Student: The target is SL1 protein from the sand fly Lutzomyia longipalpis. Where does the nanobody sit?

Target: MNHLCFIIIALFFLVQQSLAEHPEEKCIRELARTDENCILHCTYSYYGFVDKNFRIAKKHVQKFKKILVTFDAVPKKEKKKLLEHIEACADSANADQPQTKDEKCTKINKYYRCVVDGKILPWNSYADAIIKFDKTLNV

Starting nanobody: EVQLVESGGGLVQPGGSLRLSCVGSGRNLRPAYMGWYRQAPGQEPEFLARIYRSGSTDYADSVKGRFTISRDLAKSTVYLQMDYLKPEDTAVYYCNARFLTNLEPAWGQGTQVTVSS

Tutor: On a mostly helical surface spanning target residues 22 to 47 and 109 to 131, numbering each chain sequentially. All structures and binding outcomes here come from computation rather than measurement.

Student: First come D58E and T101F. Binder Asp58 grazes target Arg29, while Thr101 in CDR3 hydrogen-bonds to target Tyr112 and Trp123. Would this variant lose grip?

Tutor: No, its predicted grip tightens, and it becomes the working design. Glu58 forms a salt bridge with target Arg33, and Phe101 lies against Trp123, Tyr126, Ala127, Ile130 and Ile131. That greasy patch plausibly suits a ring, though either swap could be responsible.

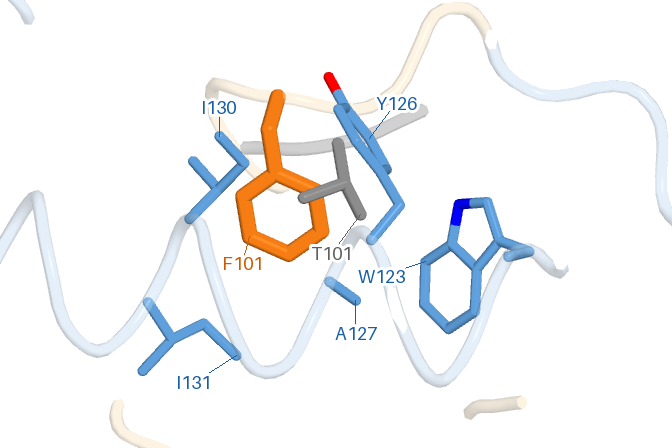
T101F beside target Trp123, Tyr126 and Ile131, with the old side chain gray, the new orange and target residues blue. Only one of the repeated predictions is pictured each time, with dashes for its possible hydrogen bonds; a bond that most other predictions lack is treated as absent in the text.

Student: With Y33I and P105G, would it hold more firmly? Tyr33 in CDR1 rests on target Ile28, and Pro105 in CDR3 brushes Glu36.

Tutor: No, less firmly in the model. The pose shifts, Ile33 meets target Glu24 instead, and Gly105 has no stable partner. Losing the ring or loosening the loop might explain it.

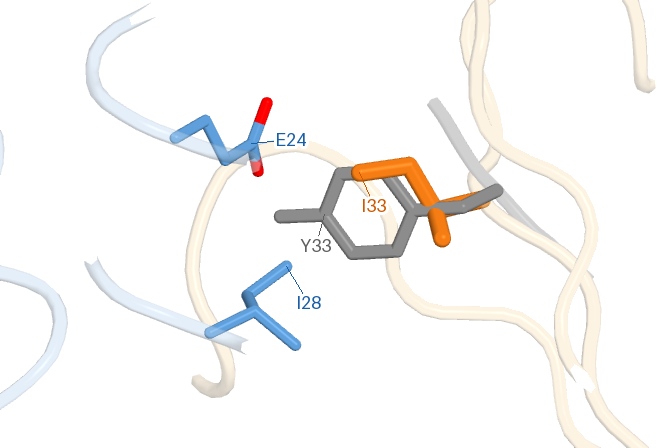
Y33I near target Glu24 and Ile28, with the old binder overlaid on the new pose.

Student: Would Y33F with R53N raise or lower binding? Tyr33 again leans on target Ile28, and Arg53 in CDR2 pairs with Glu24 and Asp134.

Tutor: Lower it sharply, the prediction says. The binder moves, Phe33 makes only glancing contacts, and Asn53 hydrogen-bonds to target Glu25. Removing a positive charge beside acidic residues may hurt, as may losing the hydroxyl.

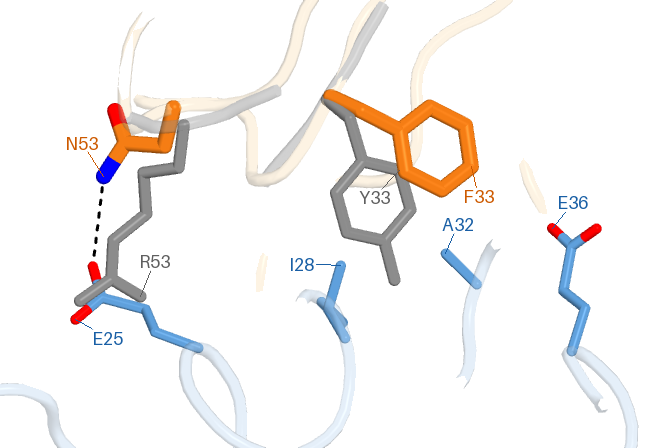
R53N and Y33F near target Glu25, Ile28 and Glu36, with the old binder overlaid on the new pose.

Student: Tyr52 in CDR2 lies against target Glu25, Ile28 and Arg29. Would Y52F loosen the grip?

Tutor: No, the computed grip tightens greatly, so this swap is kept. Phe52 touches the same residues, while binder Asn28 and Arg30 take over from Arg27 at target Trp123. Perhaps the hydroxyl is costly to bury, but the local contacts don't explain so large a gain.

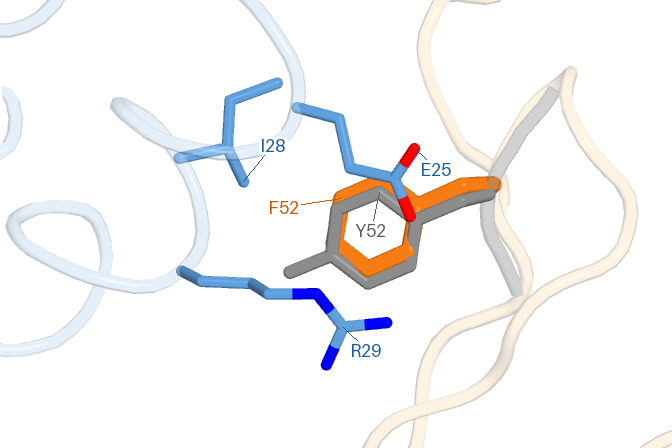
Y52F beside target Glu25, Ile28 and Arg29, with the old binder overlaid on the new pose.

Student: Leu100 in CDR3 makes a backbone hydrogen bond to target Trp123. Would L100P hold more firmly?

Tutor: No, far less firmly, as modelled. Pro100 merely skims target Glu24, and the bond disappears along with CDR1's contacts to Trp123. Proline lacks an amide hydrogen and restricts the backbone, which may disturb this loop.

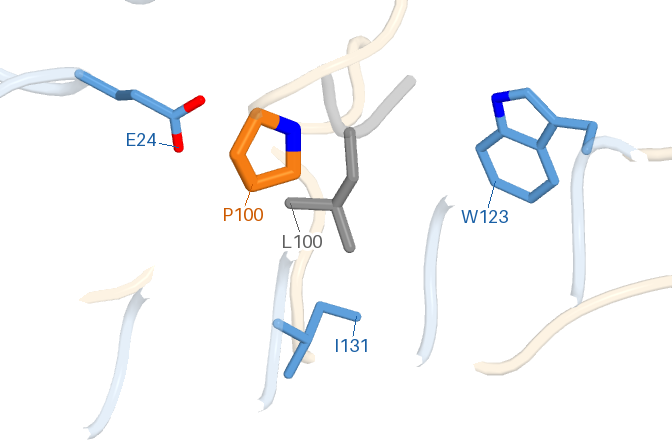
L100P near target Glu24, Trp123 and Ile131.

Student: What about R98I with L103S in CDR3? Arg98 pairs with target Glu36 and touches Ile28 and Ile39; Leu103 sits against Leu40, Asn109, Tyr112 and Arg113. Would binding rise or fall?

Tutor: It is expected to fall steeply. Both replacements hardly reach the target, and the salt bridge is gone. Shorter side chains probably leave gaps, though the blame can't be divided.

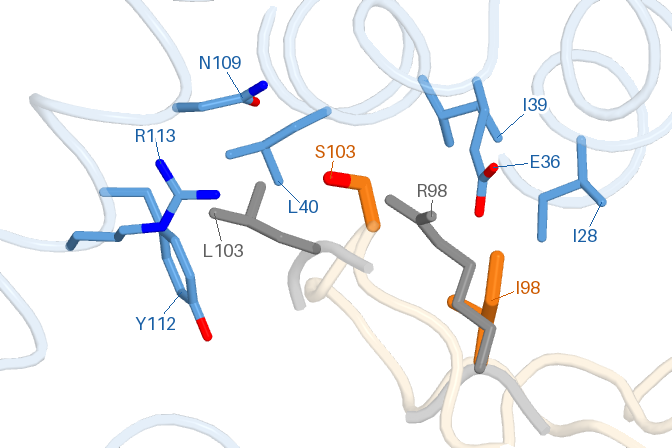
L103S and R98I near target Glu36, Ile39, Leu40 and Tyr112.

Student: Would N102F with L103E lose grip? Binder Asn102 hydrogen-bonds to target Tyr112, and Leu103 still lies between Leu40 and Arg113.

Tutor: Yes, the predicted grip loosens greatly. In a shifted pose, Phe102 rests on target Leu40 and Tyr112, while Glu103 hydrogen-bonds to Tyr112 and Trp123. These contacts apparently fail to repay the rearrangement, which also costs CDR1 its hold on Trp123.

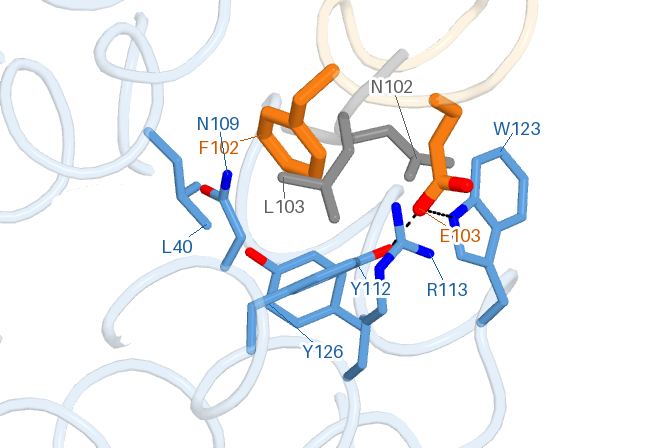
L103E and N102F near target Leu40, Tyr112 and Trp123.

Student: Would R98F alone hold more firmly, replacing the arginine that pairs with target Glu36?

Tutor: No, the model has it far weaker. Phe98 only grazes target Glu24 and Glu36. With the swap isolated, bulk looks a poor substitute for arginine's charge and flexible reach.

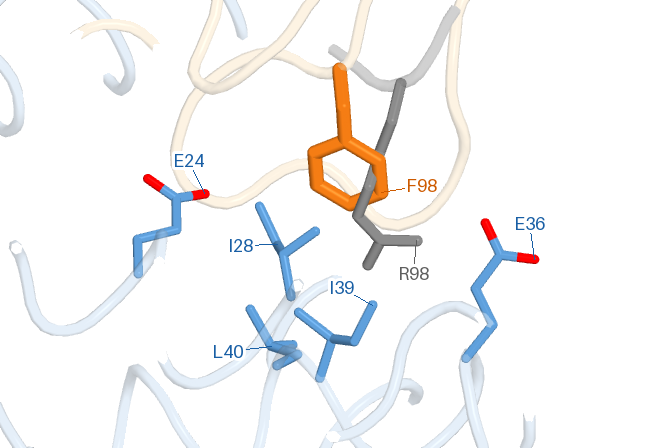
R98F near target Glu24, Glu36 and Ile39.

Student: Next are L100S and F101M. Leu100 has its backbone bond to target Trp123, and Phe101 nestles among Tyr47, Tyr126, Ile130 and their neighbours. Does binding go up or down?

Tutor: Down, by prediction. Ser100 hydrogen-bonds to target Glu24 and touches Ile131, but Met101 offers only a backbone bond to Tyr112. The ring's lost packing is a likely cause, though Ser100 may contribute.

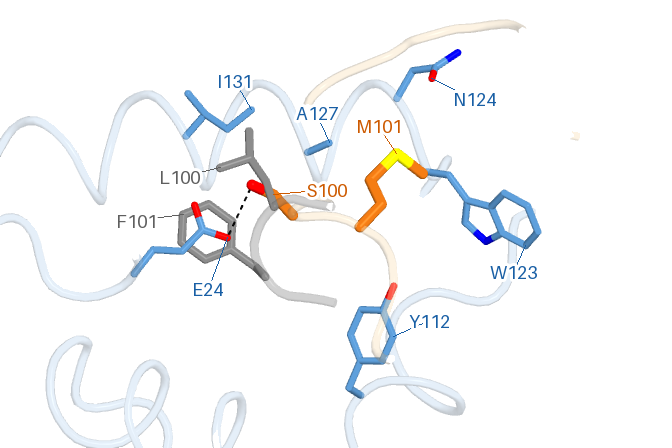
F101M and L100S near target Glu24, Tyr112 and Ile131, with the old binder overlaid on the new pose.

Student: Would R30Q with N102F loosen the grip? Arg30 in CDR1 touches target Trp123, hydrogen-bonds to Asn124 and pairs with Asp128; Asn102 bonds to Tyr112.

Tutor: Yes, greatly, in the computed complex. Gln30 finds no lasting contact, and Phe102 moves to target Trp123. Each swap removes polar bonds, so both may matter.

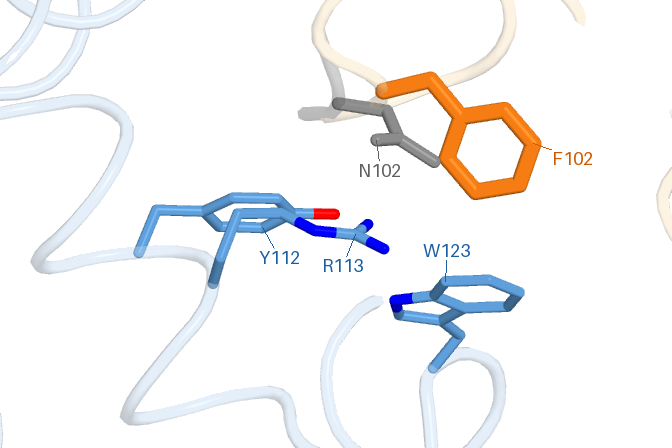
N102F near target Tyr112, Arg113 and Trp123.

Student: Would N28K with L100K hold more firmly? Binder Asn28 touches target Trp123 and hydrogen-bonds to Asn124, while Leu100 bonds to Trp123.

Tutor: No, far less firmly, the model suggests. The pose changes, Lys28 has no settled partner, and Lys100 just brushes target Glu24, Trp123 and Asp134. Added positive charge seemingly achieves little without a well-placed salt bridge.

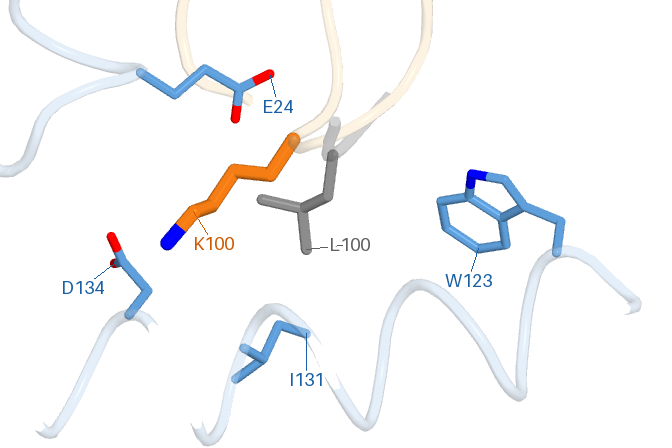
L100K near target Glu24, Trp123 and Asp134.

Student: In CDR2, Arg50 rests on target Ile28, and Ser56 hydrogen-bonds to Glu25 and Arg29. Would R50N with S56R raise or lower binding?

Tutor: Lower it greatly, as computed. Arg56 gains a salt bridge to target Glu25 and a bond to Ala20's backbone, but Asn50 scarcely reaches Arg33. Those gains may not offset the lost contacts with Ile28 and Arg29.

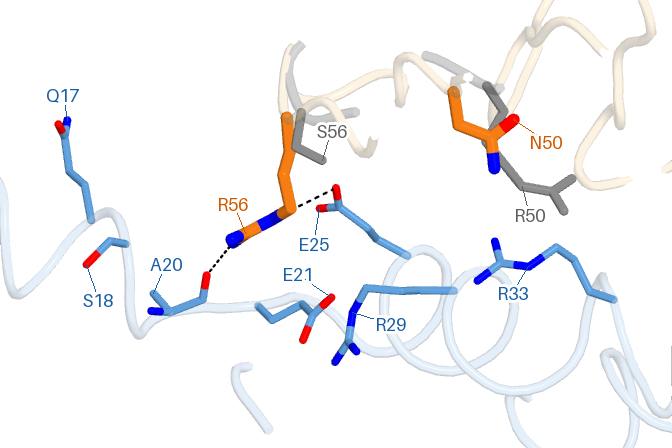
S56R and R50N near target Ala20, Glu25, Arg29 and Arg33.

Student: Would A32H with F52N lose grip? Ala32 in CDR1 skims target Glu24 and Ile28, and Phe52 covers Glu25, Ile28 and Arg29.

Tutor: Yes, the predicted loss is large. No reliable binding arrangement emerges, so crowding by histidine or loss of the ring can only be guesses.

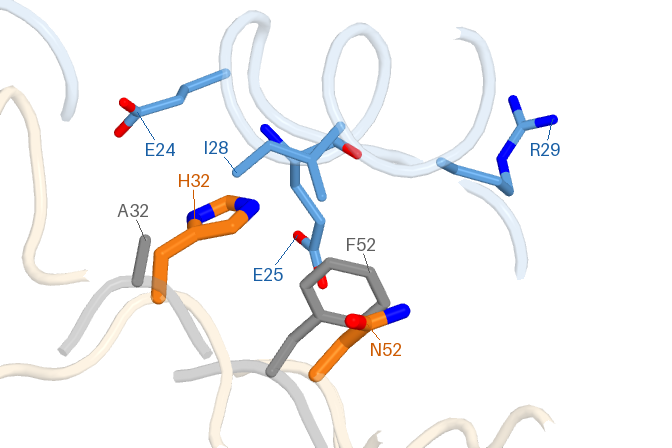
A32H and F52N with target Glu24, Glu25, Ile28 and Arg29.

Student: Would T57S with R98N hold more firmly? Thr57 in CDR2 has a backbone bond to target Arg29, and Arg98 pairs with Glu36.

Tutor: No, the modelled hold is far weaker. The binder shifts, Ser57 hardly meets Arg29, and Asn98 keeps no regular contact. Every replacement of Arg98 loses the salt bridge, a plausible common cause.

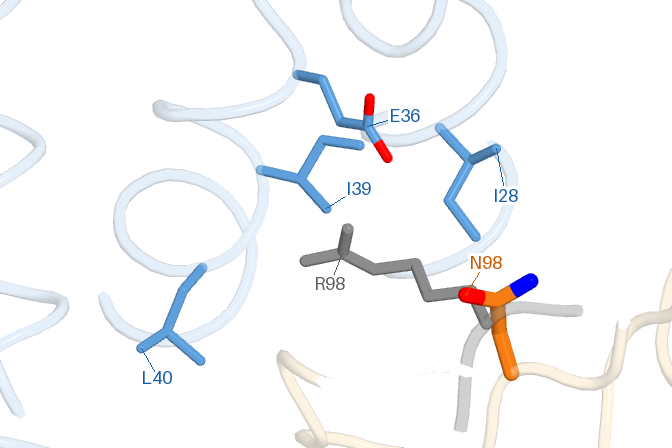
R98N near target Ile28, Glu36 and Ile39.

Student: Would F99L with L103D raise or lower binding? Phe99 in CDR3 touches target Trp123, and Leu103 contacts Leu40, Asn109, Tyr112 and Arg113.

Tutor: Raise it, the prediction says, so both are kept. Leu99 still touches Trp123, while Asp103 gives up Leu40 but adds a salt bridge to Arg113. That pairing may help, and Glu103 doesn't form it in its shifted variant. Still, neither swap is tried alone.

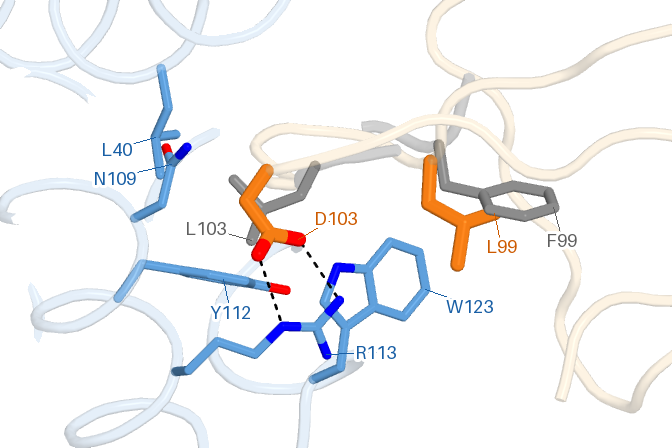
L103D and F99L near target Tyr112, Arg113 and Trp123.

Student: Which design comes out best?

Tutor: This last one, carrying Y52F, D58E, F99L, T101F and L103D. It is predicted to bind far better than the start, with a confidently modelled interface.

Final nanobody: EVQLVESGGGLVQPGGSLRLSCVGSGRNLRPAYMGWYRQAPGQEPEFLARIFRSGSTEYADSVKGRFTISRDLAKSTVYLQMDYLKPEDTAVYYCNARLLFNDEPAWGQGTQVTVSS

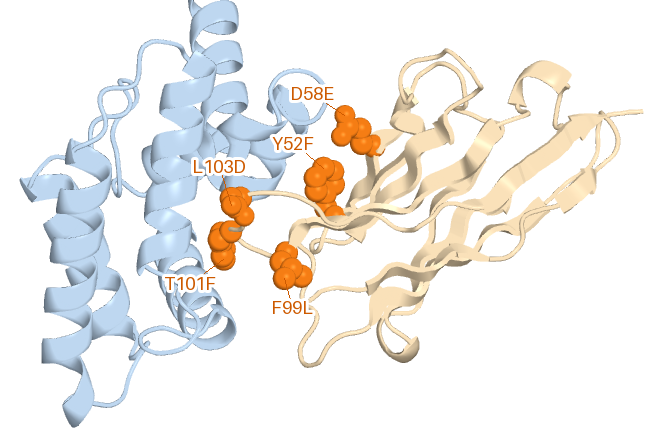
The final complex, with the target pale blue, the binder pale orange and side chains that differ from the start as orange spheres.

Student: So what does this target want?

Tutor: The predictions favor phenylalanine at binder position 52, over target Glu25, Ile28 and Arg29, and at 101, against the patch around Tyr126 and Ile130. They favor matched charges: binder Arg98 with target Glu36, Arg30 with Asp128, and Asp103 and Glu104 with Arg113. Binder Asn28, Ser56 and Asn102 supply hydrogen bonds, while Tyr33 and Arg50 cover target Ile28.

They argue against replacing Arg98 with phenylalanine or Leu100 with proline. Less certainly, since the swaps come in pairs, they discourage giving up the rings at 52 and 101, putting a ring at 102, or adding lysines at 28 and 100. Many weaker variants also lose CDR1's contacts with target Trp123 and Asn124, so that edge seems worth preserving.